Biochemist: What is the target, and where does the binder sit on it?

Structural biologist: It is an SRPBCC family protein from Amnibacterium. The modelled site consists mostly of β-strands, with some loop residues.

Biochemist: The target sequence is: MLISRPTVGPSATAFARSPLPPAVLLTRIADYPIPDMFVGWRMFPAVTAVDDETWDHVGAARVHRLADGGQVLETMVEHVPGHGFAYELTGFTDVFGKLVHGVRGEWSVSPDGDGSLARWTWEFAPRRFRRTLMALVVGPLWGVYMRRMIAAVTAAVSQEPAPRA

The binder is a nanobody, numbered sequentially along its chain, and starts as: EVQLVESGGGVVQPGGSLRLSCAASGFTIDGALLYWYRQAAGIERELIASIYNERNIYYVDSVKGRFTISRDNSENTMYLQMNSLRAEDTGLYYCASYRSIFDLEYDGKYFYWGQGTLVTVSS

A model of the two together, with the target as the first chain:
Amino acid sequence: MLISRPTVGPSATAFARSPLPPAVLLTRIADYPIPDMFVGWRMFPAVTAVDDETWDHVGAARVHRLADGGQVLETMVEHVPGHGFAYELTGFTDVFGKLVHGVRGEWSVSPDGDGSLARWTWEFAPRRFRRTLMALVVGPLWGVYMRRMIAAVTAAVSQEPAPRA
Amino acid sequence: EVQLVESGGGVVQPGGSLRLSCAASGFTIDGALLYWYRQAAGIERELIASIYNERNIYYVDSVKGRFTISRDNSENTMYLQMNSLRAEDTGLYYCASYRSIFDLEYDGKYFYWGQGTLVTVSS
């Protein structure tokens, strides 16, 4: 499920299929502009900007700026080229920071017929007395947003054929 | 109390080798994301290597093939083996740690820095 460990808190998972080979799909997802993916939905703000930092290695870090005036630091904590990567979101400066210590996200890709299956998981680290709210309300709504986002991103990156070998 | 203490810096001739150590206390390095940074005079600190586990290791291009990051969980210590040293490798070397929000003893602080150890490469 996760690259490095099983989930221990409230989580949501989304899937999408692509005709691209797994490694190509993963690369294109990792390169996809975050503001074009996180366009906002219901109470969840859009990401309006991300620091121009290289995002291809363990230890990479960049700040996301949110439409509600908040921000969050994203740190890549695991990277298995061609298979997946995991990151943690910390230091939320908005209302979401009152709900969670942070979030762990994971992308992975696998063969699926002649193409690929992408899997995207978020695990929340709820603050004290927030676990039930995250598990029963916020997490499930975030899961709906994830399914919308993964479908849109996967469709967008799959419009170009894979490069020839 | 979380602490990172670097050691092993010194003066070395070009082409020489050094091994830096970063001893951690107050947390276990197993499951932590660990970093080496360097800072030359008048330049911002740059990431040169990072390690999460044996399969998640990064090097900046300028040190690939010459530097090796490693860790010994039993000694709670991270290392940087530096070979084929060059004048441009001169600087203050820091270790740093990112502690996951899912670690057993989360204390609200994610990043910890050592005080640095000086490496001078000169003929």
């Amino acid at each position: 499920m996760l690259i490095s460990r099983p989930t221990v808190g409230p989580s949501a998972t989304a899937f999408a299929r692509s005709p691209l080979p797994p490694a190509v799909l993963l690369t294109r997802i990792a390169d996809y502009p975050i503001p074009d993916m996180f366009v906002g939905w219901r109470m969840f703000p859009a990401v309006t900007a991300v620091d121009d930092e290289t995002w291809d290695h363990v230890g990479a870090a960049r700040v996301h700026r949110l439409a509600d005036g908040g921000q969050v630091l994203e740190t890549m904590v695991e990277h298995v080229p061609g298979h997946g990567f995991a990151y943690e979101l910390t230091g939320f400066t908005d209302v979401f920071g009152k709900l969670v210590h942070g979030v762990r996200g994971e992308w992975s890709v696998s063969p699926d017929g002649d193409g690929s299956l992408a899997r995207w998981t978020w695990e929340f680290a709820p603050r004290r007395f927030r676990r039930t709210l995250m598990a029963l309300v916020v997490g499930p709504l975030w899961g709906v947003y994830m399914r919308r986002m993964i479908a849109a991103v996967t469709a967008a990156v799959s419009q170009e054929p894979a490069p020839r070998a | 109390e979380v602490q990172l203490v670097e050691s092993g810096g010194g003066v070395v001739q070009p082409g020489g080798s050094l091994r830096l150590s970063c001893a951690a206390s107050g947390f276990t390095i197993d499951g932590a994301l660990l970093y080496w940074y360097r800072q030359a005079a008048g330049i911002e600190r740059e990431l040169i290597a990072s390690i999460y586990n044996e399969r998640n290791i990064y090097y900046v291009d300028s040190v690939k093939g010459r530097f090796t990051i490693s860790r010994d969980n039993s000694e709670n210590t991270m290392y940087l083996q530096m070979n084929s040293l060059r004048a441009e490798d001169t600087g203050l070397y820091y270790c740093a740690s990112y502690r996951s929000i899912f670690d057993l003893e989360y204390d609200g602080k994610y990043f910890y820095w050592g005080q640095g150890t000086l490496v001078t490469v000169s003929s």

Structural biologist: All the structures and outcomes here are computed predictions about the interface, not measurements. Each step mutates the template, meaning the best design so far.

Biochemist: With phenylalanine in place of Tyr52, in CDR2, is the nanobody a poorer binder than the template?

Structural biologist: No, it is predicted to be equivalent, so the template stays. Tyrosine rests against the target's Glu78, whereas phenylalanine only grazes its Val58 and Val77. The binder's Phe111 also loses contact with target Leu73. The hydroxyl appears dispensable.

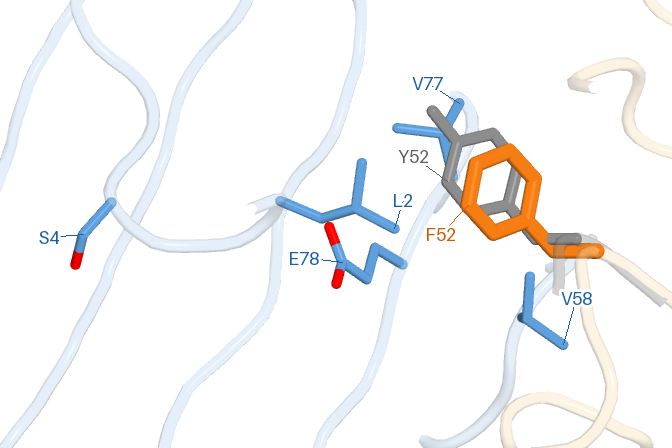
Phenylalanine (orange) in place of Tyr52 (gray), with target residues including Val58, Val77 and Glu78 in blue. In every panel, a dashed line is a polar contact in that particular model; some don't hold up in repeat predictions, and the text doesn't count them.

Biochemist: How does leucine in place of Ile57 stack up against the template?

Structural biologist: Roughly level in predicted binding. This CDR2 isoleucine only brushes target Val58, and leucine makes no lasting contact. The binder's Tyr52 gains a hydrogen bond to target Glu78, without evident benefit.

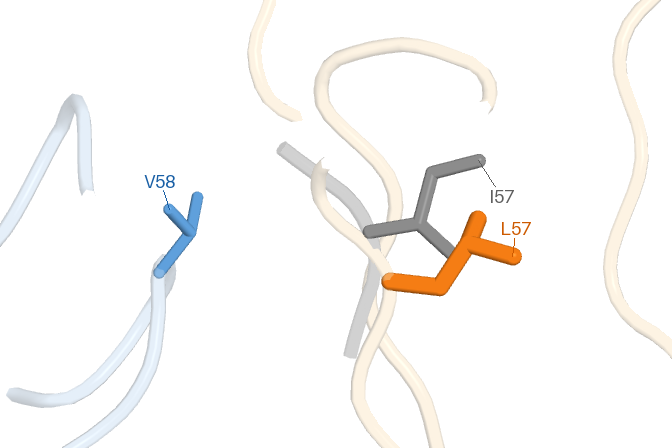
Leucine in place of Ile57, with target Val58.

Biochemist: Does the binder attach better with phenylalanine in place of Ser50?

Structural biologist: No, it is predicted to attach less well. This CDR2 serine hydrogen-bonds to the backbone of target Val58, which a phenylalanine side chain cannot do. The variant has no reliable pose, so crowding by the ring is only a possibility.

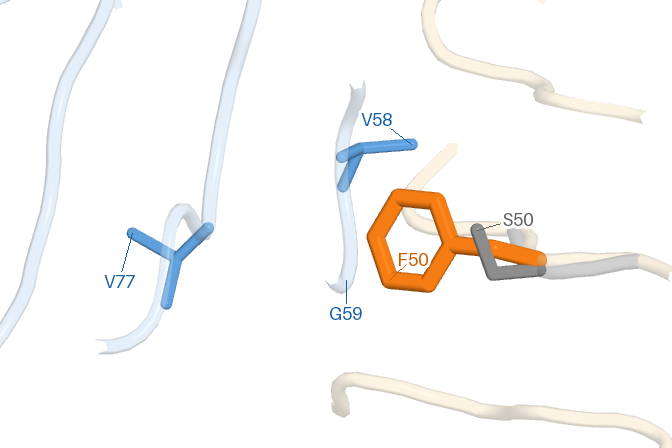
Phenylalanine in place of Ser50, laid onto the template's pose, with target Val58, Gly59 and Val77.

Biochemist: Does tryptophan in place of Ser50 make a poorer binder?

Structural biologist: Yes, the prediction is poorer, and again the binder cannot be placed with confidence. A large, rigid ring may not fit where serine meets the target's backbone.

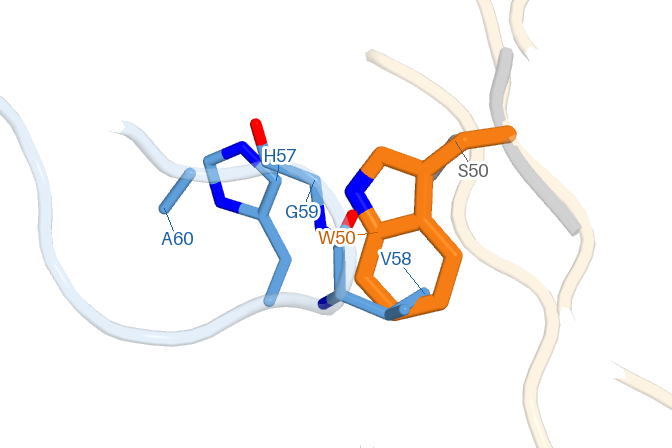
Tryptophan in place of Ser50, laid onto the template's pose, with target His57 through Ala60.

Biochemist: Where does threonine in place of Tyr58, also in CDR2, stand against the template?

Structural biologist: About level in computed binding, but in a different pose. Tyrosine lies against target His57, while threonine just grazes target Ile3. An unchanged ranking can therefore conceal a changed interface.

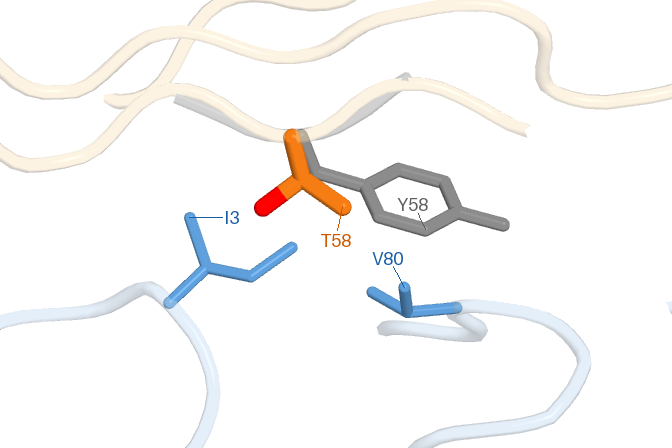
Threonine in place of Tyr58, with the old binder laid onto the new pose beside target Ile3 and Val80.

Biochemist: Is attachment better with glutamine in place of Ser50?

Structural biologist: No, it is modelled about as before. Glutamine keeps the hydrogen bond to the target's Val58 backbone, adds one to His57 and touches Gly59. However, binder Leu33 loses target Val77, and binder Phe111 loses target Leu73. A flexible polar side chain seems to fit, with gains and losses perhaps cancelling.

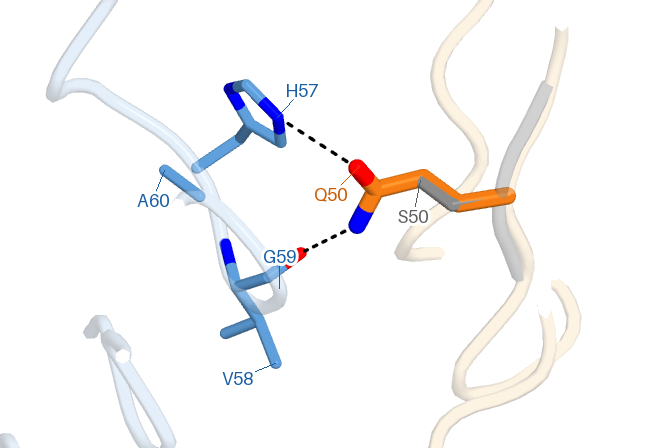
Glutamine in place of Ser50, with the old binder laid onto the new pose beside target His57 through Ala60.

Biochemist: Is the binder poorer with tyrosine in place of Ser50?

Structural biologist: No, it is predicted to be equivalent, though the pose shifts. Tyrosine meets target Ile3 instead of bonding to Val58. Binder Leu33 trades target Val58 and Val77 for Ile3 and Glu78, binder Tyr35 leaves target Gly59, and binder Tyr52 reaches target Arg5. Apparently this ring is accommodated by moving the nanobody.

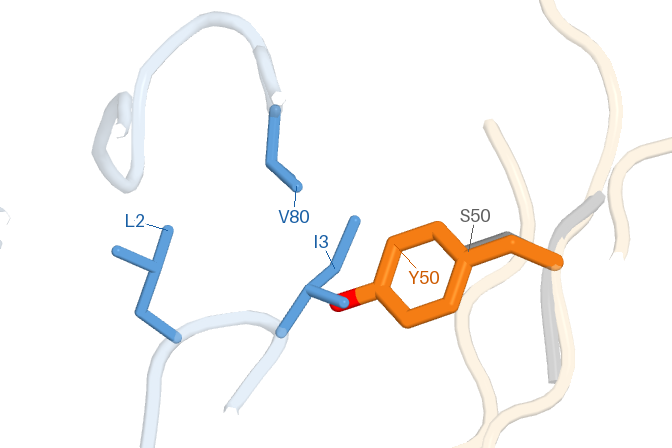
Tyrosine in place of Ser50, with the old binder laid onto the new pose beside target Leu2, Ile3 and Val80.

Biochemist: How does tryptophan in place of Tyr58 compare with the template?

Structural biologist: Roughly level, by prediction. Both side chains lie against target His57, so either aromatic face seems to serve, and the larger ring earns nothing extra.

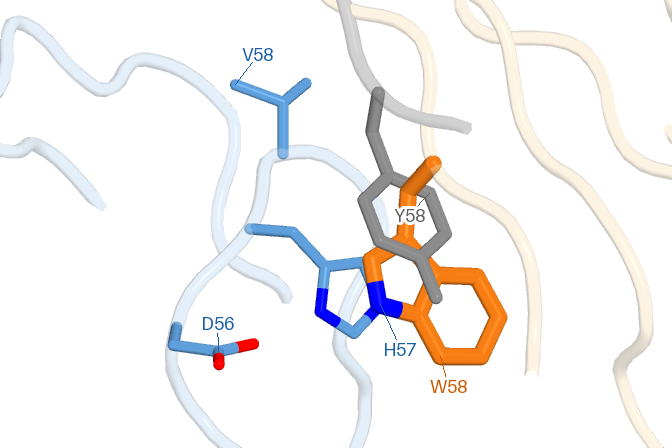
Tryptophan in place of Tyr58, with target Asp56, His57 and Val58.

Biochemist: In CDR3, does histidine in place of Tyr110 improve attachment?

Structural biologist: No, it is expected to stay about the same. Histidine keeps tyrosine's contact with target Thr90, suggesting that a smaller flat ring can cover this spot.

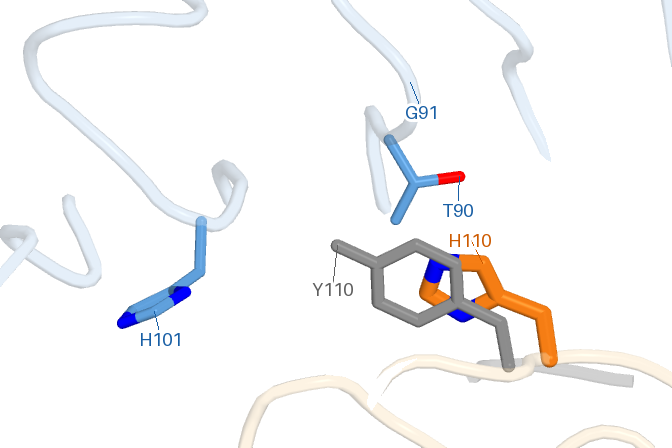
Histidine in place of Tyr110, with target Thr90, Gly91 and His101.

Biochemist: In CDR1, does tryptophan in place of Leu33 give a poorer binder?

Structural biologist: Yes, predicted binding is poorer. Leucine nestles against target Val58, Gly59 and Val77, whereas the tryptophan variant finds no dependable pose. Its double ring may be too bulky for such a close approach.

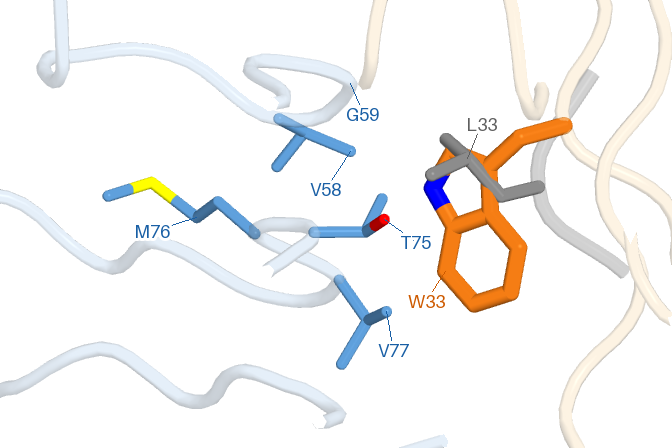
Tryptophan in place of Leu33, with target residues including Val58, Gly59 and Val77.

Biochemist: How does leucine in place of Tyr58 stack up?

Structural biologist: Behind the template in predicted binding. With no trustworthy pose, the fate of the contact with target His57 is unclear. An aromatic ring may help hold this arrangement, since tryptophan keeps that contact and threonine draws level in another pose.

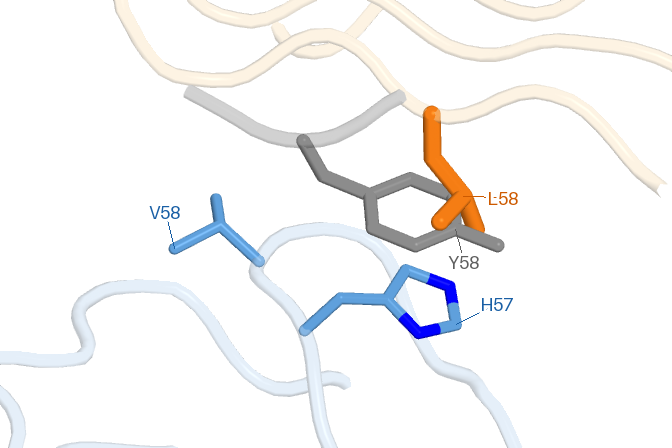
Leucine in place of Tyr58, with target His57 and Val58.

Biochemist: The template is still the starting design. Does it attach better with glutamine in place of Phe111, in CDR3?

Structural biologist: Yes, it is predicted to attach far better, and this variant becomes the template. Phenylalanine presses against target Leu73, which glutamine hardly touches. Elsewhere, binder Tyr35 gains a hydrogen bond to the target's Gly59 backbone, and binder Ile101 gains contact with target Thr90. Binder Leu33 and Tyr98 lose target Val77, and Ser50 loses its bond to target Val58. Removing the ring may let the interface settle differently, as glutamine's own contact explains little.

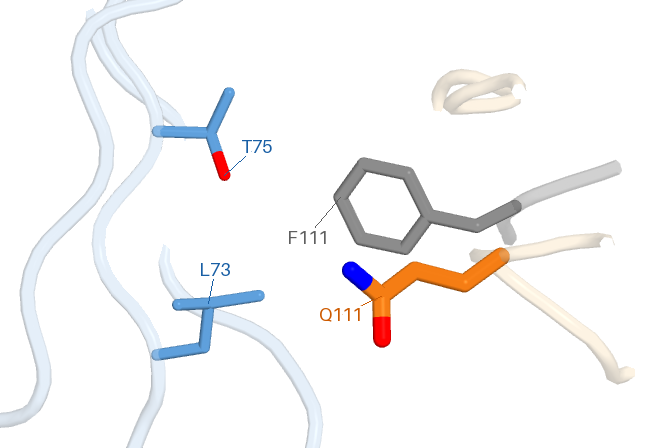
Glutamine in place of Phe111, with target Leu73 and Thr75.

Biochemist: With Gln111 carried forward, does phenylalanine in place of Tyr106 make a poorer binder?

Structural biologist: Yes, a poorer one in the prediction. Either ring at this CDR3 position rests on target His101, and binder Ser50 even regains its bond to the target's Val58 backbone. The hydroxyl seems to matter, but the contacts do not show why.

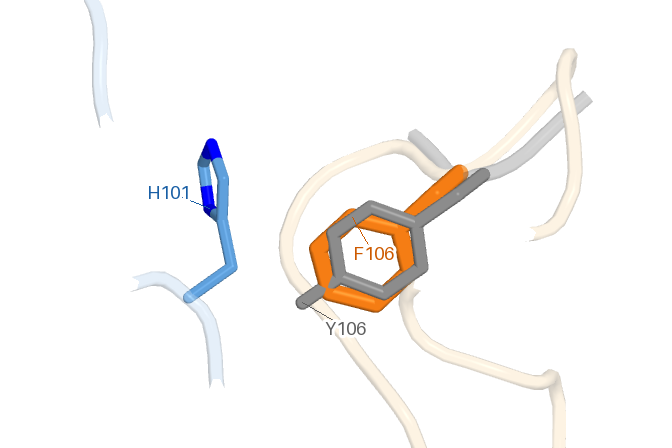
Phenylalanine in place of Tyr106, with target His101.

Biochemist: How does threonine in place of Ile101, also in CDR3, fare against the template?

Structural biologist: It falls behind in computed binding. Isoleucine covers target Thr90, Gly102 and Val103, and its backbone hydrogen-bonds to target Glu88. Threonine touches only the target's His101 and Gly102, without that bond. Binder Leu33's contact and Tyr35's bond with target Gly59 also go. Binder Ser50 regains target Val58, Tyr52 leaves it, and Tyr52 and Asn56 reach target Glu78. The smaller, more polar side chain probably anchors the loop less well.

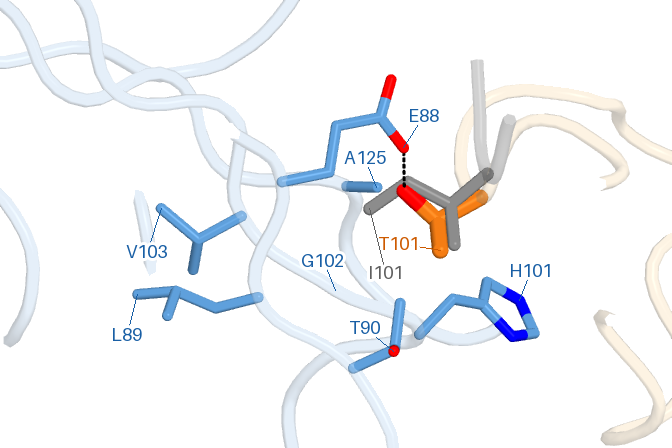
Threonine in place of Ile101, with target residues including Glu88, Thr90, His101, Gly102 and Val103.

Biochemist: Does the binder attach better with isoleucine in place of Leu33?

Structural biologist: Yes, far better by prediction, and this mutation joins Gln111 in the template. Leucine touches target Val58 and Gly59, while isoleucine keeps only Gly59, so the contacts alone do not explain the gain. Branching nearer the backbone may suit the local shape, where glycine leaves the target's main chain exposed.

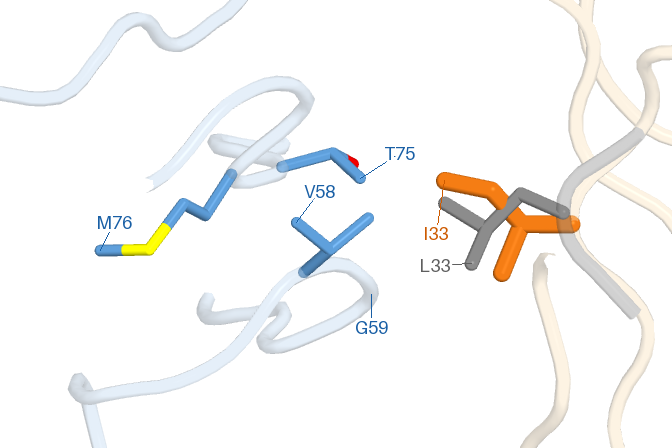
Isoleucine in place of Leu33, with target Val58, Gly59, Thr75 and Met76.

Biochemist: Is that template a poorer binder with glycine in place of Ser50?

Structural biologist: Yes, it is predicted to be far poorer. Serine now only skims target His57 and Val58, and glycine has no stable contact, while binder Tyr110 picks up target Leu73. Such small changes hardly account for the drop. Glycine might loosen the binder's own structure or leave a gap.

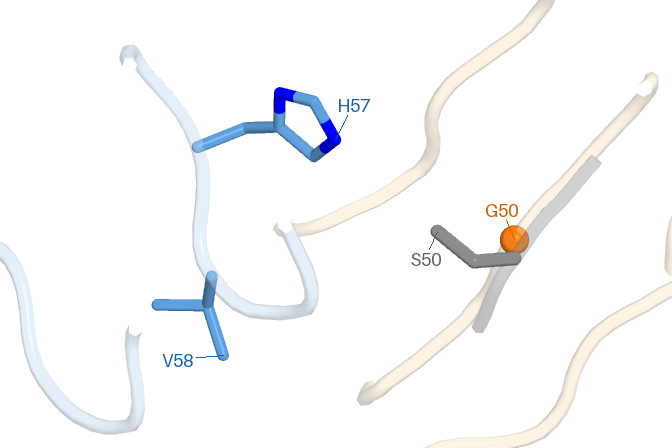
Glycine in place of Ser50, with target His57 and Val58.

Biochemist: Where does proline in place of Tyr110 stand against the template?

Structural biologist: Far behind in modelled binding. Tyrosine spans target Thr90 and Gly91, but proline reaches only Thr90, which binder Ile101 now loses. New packing of binder Ile33 against target Val77 and binder Tyr98 against target Glu88 does not compensate. Proline lacks a flat aromatic face and constrains the backbone, so it may distort CDR3.

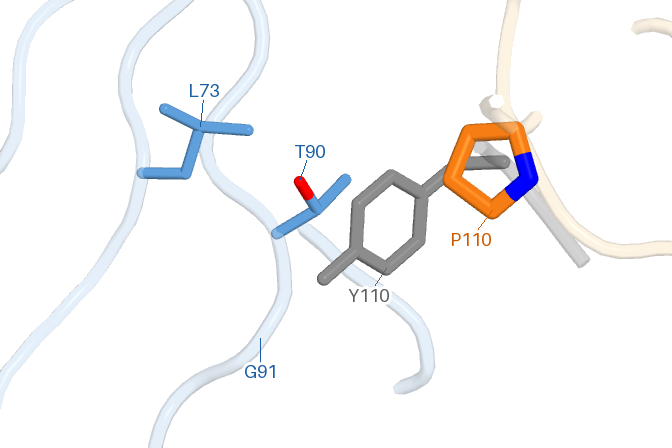
Proline in place of Tyr110, with target Leu73, Thr90 and Gly91.

Biochemist: Which design ranks best across these steps?

Structural biologist: The one with isoleucine in place of Leu33 and glutamine in place of Phe111. It is predicted to bind far better than the start, with a confidently modelled interface. Its sequence is: EVQLVESGGGVVQPGGSLRLSCAASGFTIDGAILYWYRQAAGIERELIASIYNERNIYYVDSVKGRFTISRDNSENTMYLQMNSLRAEDTGLYYCASYRSIFDLEYDGKYQYWGQGTLVTVSS

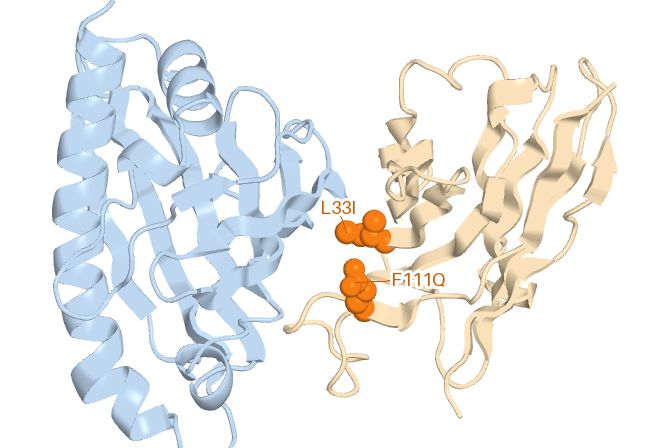
The whole final complex, with the target pale blue, the binder pale orange, and its Ile33 and Gln111 side chains as orange spheres.

Biochemist: So what does this target want from a binder?

Structural biologist: The predictions favor a CDR3 that combines hydrogen bonding with nonpolar packing. The binder's Tyr98, Ser100 and Ile101 backbone all bond to target Glu88. Position 101 does better with isoleucine than threonine against target Thr90, Gly102 and Val103, and position 110 suits an aromatic ring over Thr90. Binder Phe102 lies against target Arg5, Arg104, Glu123 and Ala125, though no step varies it, Tyr98 or Ser100. Glutamine is favored over phenylalanine at 111, despite touching the target less.

Around the target's His57, Val58 and Gly59, the favored binder has isoleucine at 33, Tyr35 bonding to the Gly59 backbone, and Tyr52 and Asn56 against Val58. Tyrosine or tryptophan serves at binder position 58, and a polar serine or glutamine at 50, although those alternatives are compared only in the starting design.

The predictions argue against tryptophan at 33, leucine at 58, phenylalanine at 106 and proline at 110. At 50, they disfavor glycine, phenylalanine and tryptophan, and tolerate tyrosine only with a shifted pose.